Nanobody design against a putative site-specific DNA endonuclease

The site on this putative site-specific DNA endonuclease posed a mixed chemical problem. It was largely a surface of beta strands, on which small hydrophobic side chains lay among histidines, acids and arginines. A binder had to cover the nonpolar parts while accommodating charges of both signs close by.

Target sequence: MKLETQWIVGFVEGTGCFHVSINPNLEARQSLLPEFSVVQHKKNVQILYALKTYFCCGVVQGDGNVMIYRVRNLNHLTKIIIPFFEKHLLKTKQRIAFQKFRTILLKMERKEYLTVEGFEKIKTLSKDLDANV

Starting nanobody sequence: QVQLVESGGGLVQAGGSLRLSCAASESDLSFRTMGWFRQAPGPEREFVATIIVRQGLTYYRNSVKGRFTISRDNAKNTVYLQMNNMKPEDTAVYYCAAGRGFYLNEASNYAYWGQGTQVTVSS

Co-folded model of the target and the binder:
Amino acid sequence: MKLETQWIVGFVEGTGCFHVSINPNLEARQSLLPEFSVVQHKKNVQILYALKTYFCCGVVQGDGNVMIYRVRNLNHLTKIIIPFFEKHLLKTKQRIAFQKFRTILLKMERKEYLTVEGFEKIKTLSKDLDANV
Amino acid sequence: QVQLVESGGGLVQAGGSLRLSCAASESDLSFRTMGWFRQAPGPEREFVATIIVRQGLTYYRNSVKGRFTISRDNAKNTVYLQMNNMKPEDTAVYYCAAGRGFYLNEASNYAYWGQGTQVTVSS
């Protein structure tokens, strides 16, 4: 399956997730788990593999009826995913979610989590990002 | 803070049924993933079932497929686990879990947890 840019944007509007979770059992950078993901029923898994091919990153994983395309690597997110959606704009709630996600990941790229103040700011922004789910 | 509250645990005879419920204590945020884990004596929580709430996609541990059903009430932000044809090996503390991303069977991905409810299956 070959994907076109406008189709990808529309598809992510309905099925995509920009999220930063925090693992309380880890510290600093390792506790911050940013991700871009798309979920599908296994009968549509070829769409997820096409996304992986298109972005040249991420993994397709899952079991049973649930499959997920997932990008968690910070460099892939900042160098591939974020620039794609900066150029090809999401609309509606996903645009707001993406903008907040981008802000958080840029702070992570600058290593702002290395201070208590920076880490707490990232945690606050991550909670605010989830409020638009 | 959001709390998950389980109910419905108890004692049941082998072959019997129980239905567990899990509700969020606050309704101002929605979870994308909710699920059930269980812990028998031992160090690790064992995956039981997951639902991707908006899409209604479900995923089960192999040993419970066909016996357990996870479902949701979207209006109440509540998940249920219907457990049929129960076996002594299903005896455990059952925990509701939730998160705001898409998750499957890895407990470490879930940020929100209930207190647990004891389920005991007698021979």
């Amino acid at each position: 399956m070959k994907l076109e840019t406008q189709w990808i944007v529309g598809f992510v509007e309905g099925t995509g997730c920009f999220h930063v979770s925090i693992n309380p059992n880890l510290e600093a950078r390792q506790s911050l788990l940013p991700e871009f993901s798309v979920v599908q029923h296994k009968k549509n898994v070829q769409i997820l593999y096409a996304l992986k091919t298109y972005f040249c990153c991420g993994v397709v994983q899952g079991d049973g009826n649930v499959m997920i395309y997932r990008v968690r690597n910070l460099n892939h997110l900042t160098k591939i995913i974020i620039p794609f959606f900066e150029k090809h704009l999401l609309k509606t709630k996903q645009r707001i979610a993406f903008q907040k996600f981008r802000t958080i990941l840029l702070k992570m790229e600058r290593k702002e989590y290395l201070t208590v103040e920076g880490f707490e700011k990232i945690k606050t922004l991550s909670k605010d990002l989830d409020a638009n789910v | 803070q959001v709390q998950l509250v389980e109910s419905g645990g108890g004692l049941v005879q082998a072959g019997g049924s129980l239905r567990l419920s899990c509700a969020a204590s606050e309704s101002d945020l929605s979870f994308r993933t909710m699920g059930w884990f269980r812990q028998a004596p031992g160090p690790e929580r064992e995956f039981v079932a997951t639902i991707i709430v908006r899409q209604g996609l479900t995923y089960y541990r192999n040993s419970v497929k066909g016996r357990f059903t996870i479902s949701r009430d979207n209006a109440k932000n509540t998940v249920y686990l219907q457990m049929n044809n129960m076996k002594p090996e299903d005896t455990a503390v059952y925990y509701c879990a939730a998160g705001r991303g898409f998750y499957l069977n890895e407990a470490s991905n879930y940020a929100y947890w209930g207190q647990g409810t004891q389920v005991t299956v007698s021979s």

All structures and effects on binding described here came from a prediction model, and none was measured in a laboratory. Residues are numbered sequentially along each chain, without an antibody numbering scheme. A script chose the mutations, all in the binder, and each trial was built on and compared with the running best.

Trial 1. N109R replaced a CDR3 asparagine that only grazed target R72. Computed binding went up, and the mutation was kept. The arginine lay against target L33 and R72 and formed a salt bridge with target E35, while binder E106 gained salt bridges to target R70 and R72. Longer reach and better charge pairing probably outweighed the repulsion from target R72.

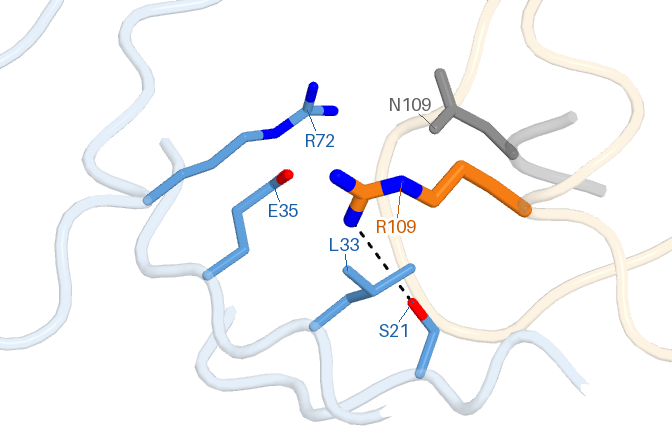
N109R beside target S21, L33, E35 and R72, with the old side chain gray, the new one orange and target residues blue. Each close-up shows one of several predicted models, with close polar atoms joined by dashes; the description keeps to bonds found in a majority of the models.

Trial 2. F102W enlarged a CDR3 ring that rested on target T15, C17, S37 and V39, with a backbone hydrogen bond to target R70. Computed binding went down. Tryptophan kept most of these contacts, reached target I68 and hydrogen-bonded to the backbone of target T15, but binder Q55 left target V39. The larger ring may have fitted less comfortably, though the contacts showed no clear cause.

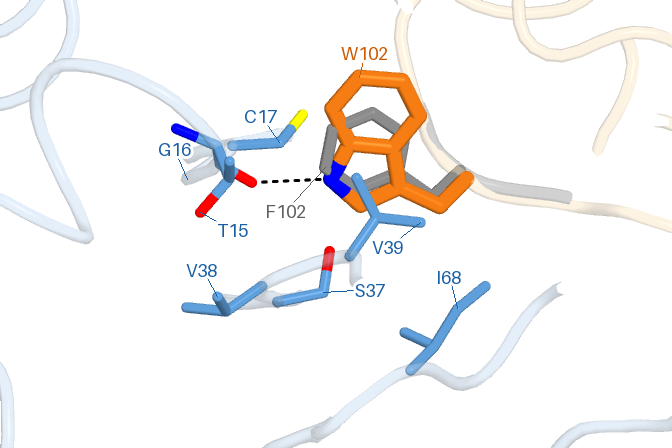
F102W among target T15, C17, S37, V39 and I68.

Trial 3. T58V removed the hydroxyl from a CDR2 residue in marginal contact with target N65 and V66. Computed binding held steady, so the running best stood. Valine sat just as loosely, suggesting that the hydroxyl contributed little.

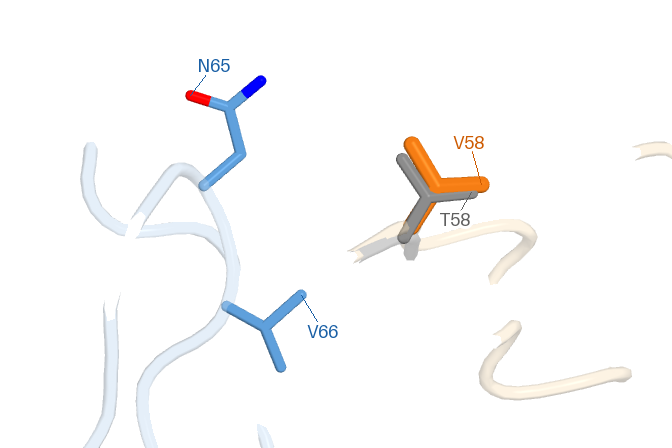
T58V near target N65 and V66.

Trial 4. L57A shortened a CDR2 leucine nestled against target Q40, H41 and V66. Computed binding went down sharply. Alanine reached only target V66, and binder R109 lost its salt bridge to target E35. New polar contacts from binder R100 and S108 apparently could not replace the leucine's nonpolar bulk.

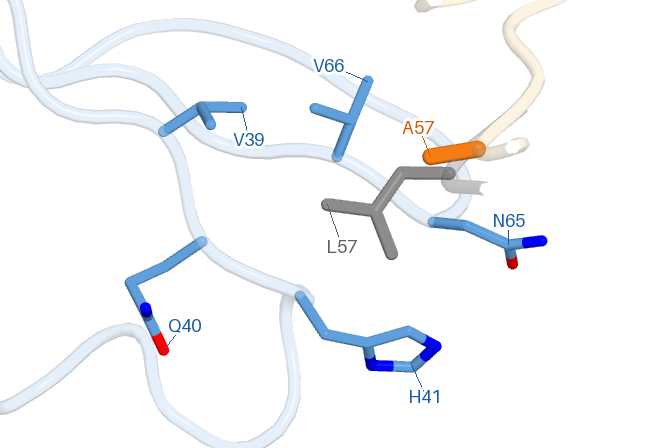
L57A beside target Q40, H41 and V66.

Trial 5. D28T removed a negative charge from a CDR1 position with no consistent target contact. Computed binding went up, and this design became the running best. Threonine did not engage the target either, but binder framework residue K65 gained a salt bridge to target D63 and binder R100 settled against target H19. The benefit was presumably indirect, perhaps through loop shape or overall charge.

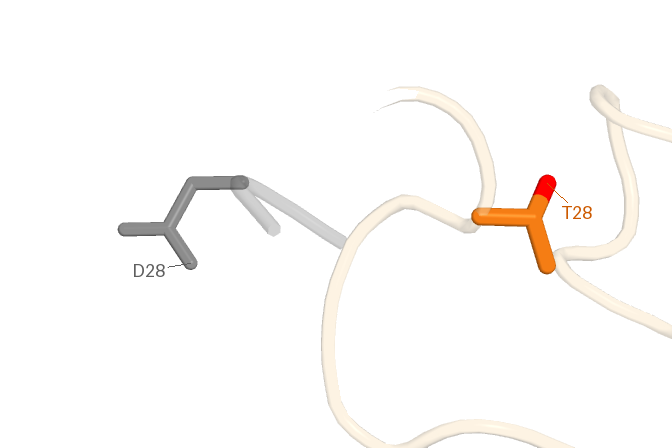
D28T, with the old binder laid onto the new pose and no target residue close enough to be drawn.

Trial 6. F102Y, R109E and Y110F changed CDR3 together. Binder F102 had rested on target C17, S37 and V39; R109 had by then hydrogen-bonded to target S21 and leaned on target L33 and R72; Y110 had no lasting contact. Computed binding was essentially unchanged, and none was retained. The new tyrosine hydrogen-bonded to the backbone of target T15, and the glutamate formed a salt bridge with target R72 as binder E106 lost its own. Binder F110 stayed clear of the target. Gains and losses may have cancelled.

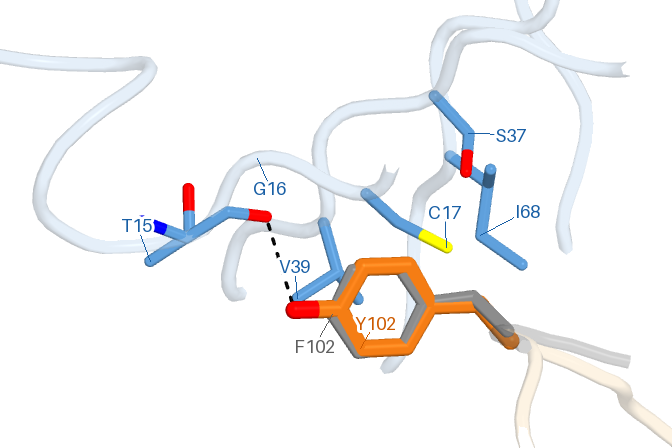
F102Y among target T15, C17, S37, V39 and I68.

Trial 7. Y59R put a positive charge in place of a CDR2 ring lying against target D63. Computed binding went down. The arginine formed a salt bridge with that aspartate and touched target V66, but binder K65 lost its bridge to the same acid, and binder R100 left target H19. The mutation probably just exchanged one ion pair for another at the cost of the ring.

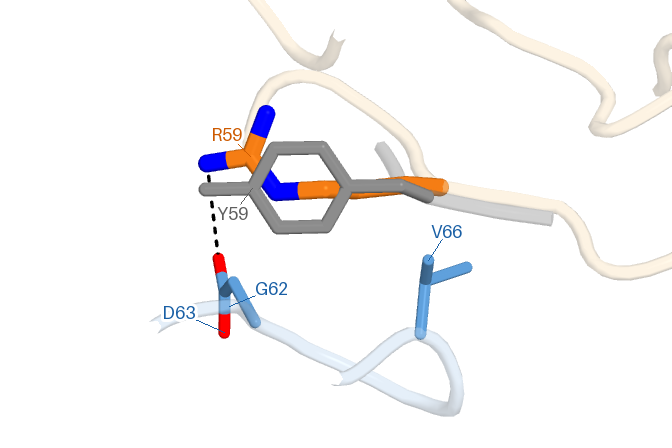
Y59R near target G62, D63 and V66.

Trial 8. L57E introduced an acid where leucine met target Q40, H41 and V66. Computed binding went down by a wide margin. Glutamate held on to target H41 alone and formed no salt bridge. A carboxylate, costly to strip of water, was likely a poor match for this partly nonpolar patch.

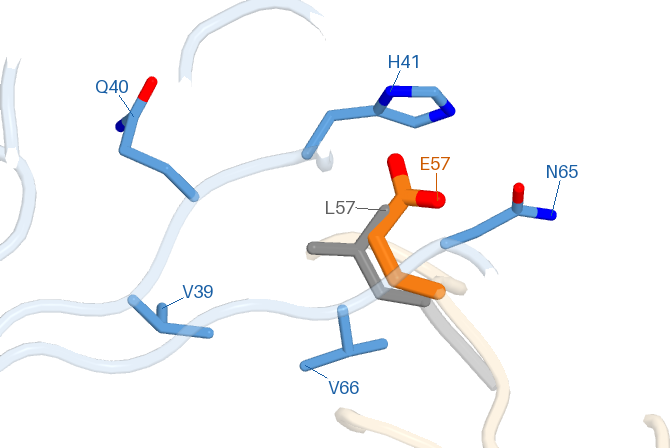
L57E beside target Q40, H41 and V66.

Trial 9. F102K exchanged the ring over target C17, S37 and V39 for a flexible, charged chain. Computed binding went down steeply. Lysine touched target C17 and V39 and hydrogen-bonded to the backbone of target T15, but the backbone bond to target R70 disappeared, and binder I52 came away from target V39. The spot seemed to need a broad face and to offer a positive charge little compensation.

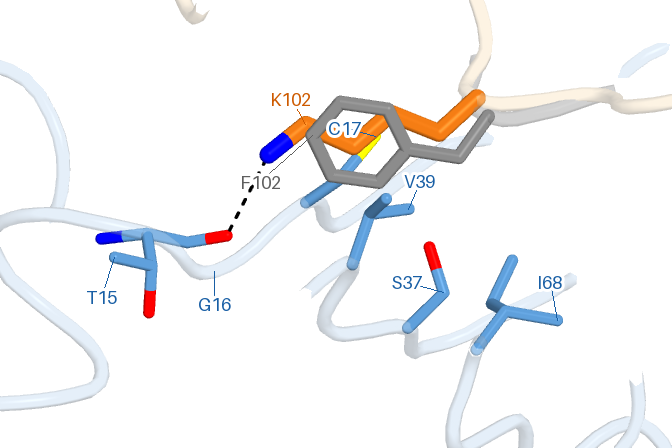
F102K among target T15, C17, S37, V39 and I68.

Trial 10. Y112R replaced a CDR3 tyrosine that brushed target D130. Computed binding went down. Despite the nearby acid, arginine found no stable partner, and binder R100 traded its contact with target H19 for a hydrogen bond to the backbone of target D130. The tyrosine may have helped position the loop.

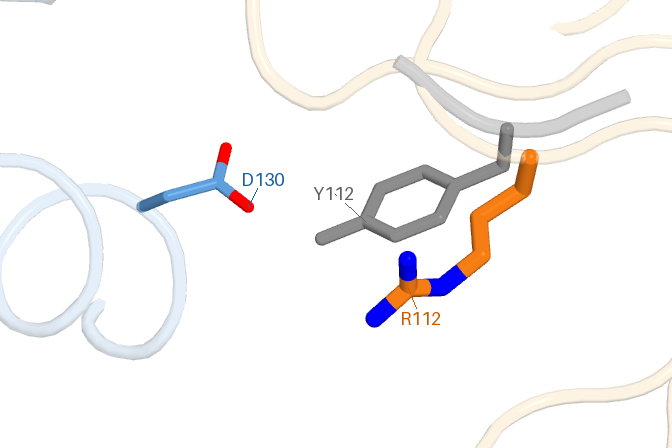
Y112R near target D130.

Trial 11. F31L altered a CDR1 phenylalanine that only skimmed target V133. Computed binding went down here too. Leucine made no sustained contact, and the salt bridge from binder K65 to target D63 was lost. So light a contact hardly explained the result; the ring may have supported the binder's own loops.

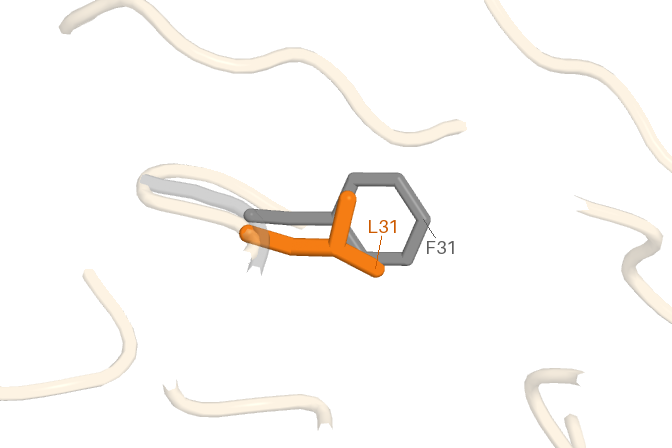
F31L, with no target residue close enough to be drawn.

Trial 12. F31I, R100K and R109Q were combined. Binder F31 had skimmed target V133, R100 had lain along target H19, D130 and V133, and R109 had engaged target S21, L33 and R72. Computed binding went down heavily. Isoleucine was out of contact, lysine touched only target D130, bonding to its backbone, and glutamine merely grazed target R72. Binder K65 and E106 also lost salt bridges. The interface seemed to loosen in several places, and no single mutation could be blamed.

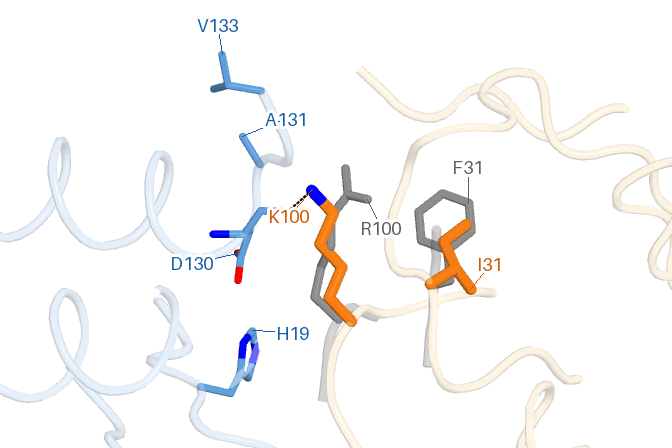
R100K and F31I near target H19, D130, A131 and V133.

Trial 13. L57I, Y103F and R109Q changed the leucine on target Q40, H41 and V66, a CDR3 tyrosine hydrogen-bonded to target H19, and the arginine on target S21, L33 and R72. Computed binding went far down. Isoleucine kept the leucine's contacts and added target N65. Phenylalanine still touched target H19 but could not hydrogen-bond, glutamine lost the bond to target S21, and binder K65 and E106 again lost salt bridges. The missing polar contacts were a plausible cause, though the mutations were not separated.

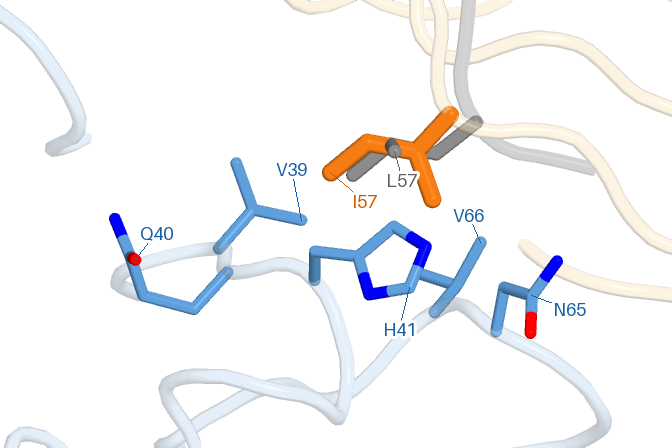
L57I beside target Q40, H41, N65 and V66.

Trial 14. R32K in CDR1 accompanied G99S and F102Y in CDR3. Binder R32 had touched target C17 and V133, G99 had no regular contact, and F102 had covered target C17, S37 and V39. Computed binding went up, and all three were carried forward. Lysine kept target C17, serine lightly touched target H19, and tyrosine spread over target T15, G16, C17 and V39, preserving the backbone bond to target R70. Binder S30 reached target V133, and binder Y103 reached target E35. A better-seated set of loops was a possible explanation, but the gain belonged to the combination.

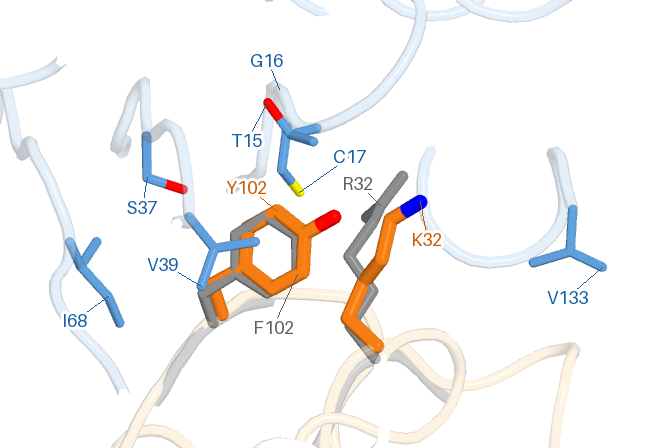
F102Y and R32K among target T15, G16, C17, V39 and V133.

Trial 15. L57F placed a ring where leucine now touched target H41 and V66. Computed binding stayed about level, and leucine was retained. Phenylalanine covered both residues as well as target Q40, suggesting that another large hydrophobe could do the same job.

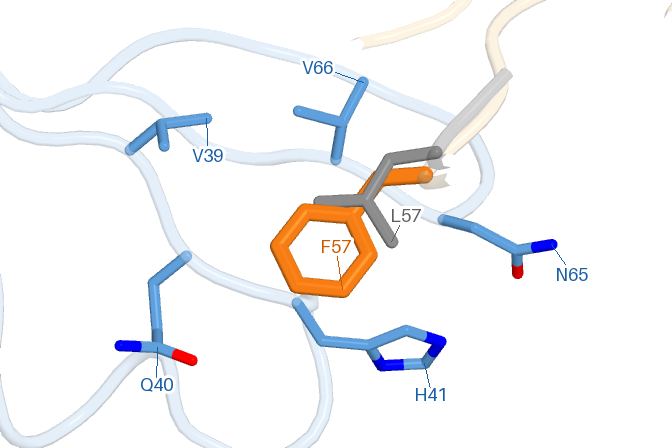
L57F beside target Q40, H41 and V66.

Trial 16. R109N restored the starting residue in place of an arginine that hydrogen-bonded to target S21 and to the backbone of target L33, while also lying against L33. Computed binding went down. Asparagine kept only the bond to target S21, and binder K65 lost its salt bridge. As in the first trial, the arginine's reach to target L33 appeared useful, even without a bridge to target E35.

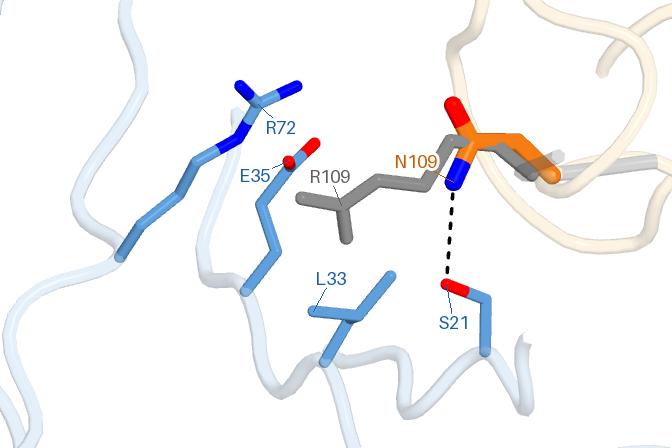
R109N beside target S21, L33, E35 and R72.

Trial 17. Y102A removed the ring covering target T15, G16, C17 and V39. Computed binding went down. Alanine made only glancing contacts and lost the backbone bond to target R70. Salt bridges appeared from binder R100 to target D130 and from binder E106 to target R70, but apparently did not make up for the uncovered surface.

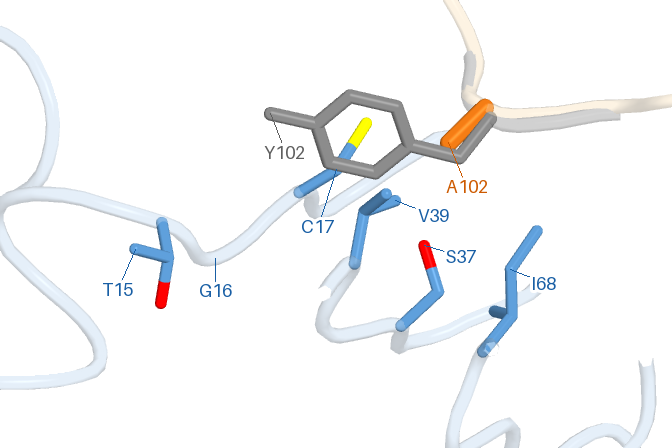
Y102A among target T15, G16, C17, S37, V39 and I68.

Trial 18. S108D added a charge at a CDR3 serine that sat loosely beside target I22 and N23. Computed binding showed no real change, and the mutation was not adopted. Aspartate hydrogen-bonded to target N23, but a bond at the rim probably gained little over bonding to water.

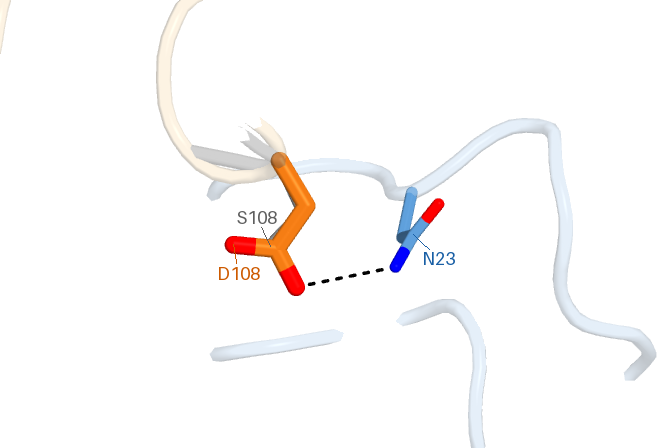
S108D near target N23.

The best design overall came from trial 14 and carried D28T, R32K, G99S, F102Y and N109R. Its computed binding was far above that of the start, and its interface was predicted with confidence.

Final nanobody sequence: QVQLVESGGGLVQAGGSLRLSCAASESTLSFKTMGWFRQAPGPEREFVATIIVRQGLTYYRNSVKGRFTISRDNAKNTVYLQMNNMKPEDTAVYYCAASRGYYLNEASRYAYWGQGTQVTVSS

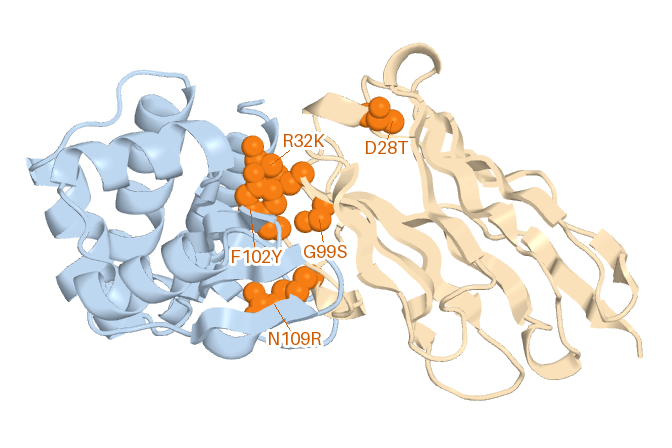
The final complex, with the target pale blue, the binder pale orange and side chains that differ from the start as orange spheres.

The predictions favored two nonpolar anchors. Binder position 57 needed a large hydrophobe, leucine or phenylalanine, against target H41 and V66. Binder position 102 was best served by phenylalanine or tyrosine over target C17 and V39, with its backbone bonded to target R70. Binder I52 and L104 completed the cover over target V39, V66 and I68.

Around these anchors, the predictions favored arginine at binder position 109, reaching target S21 and L33, and threonine over aspartate at binder position 28. The best model also paired binder K65 with target D63, binder E106 with target R72, binder R100 with target D130 and binder Y103 with target H19, although none of those pairings was tested alone.

The predictions argued against alanine at either anchor, glutamate at binder position 57, lysine or tryptophan at binder position 102, and leucine in place of binder F31. They also disfavored trading binder Y59 or Y112 for arginine, even with a target acid close by.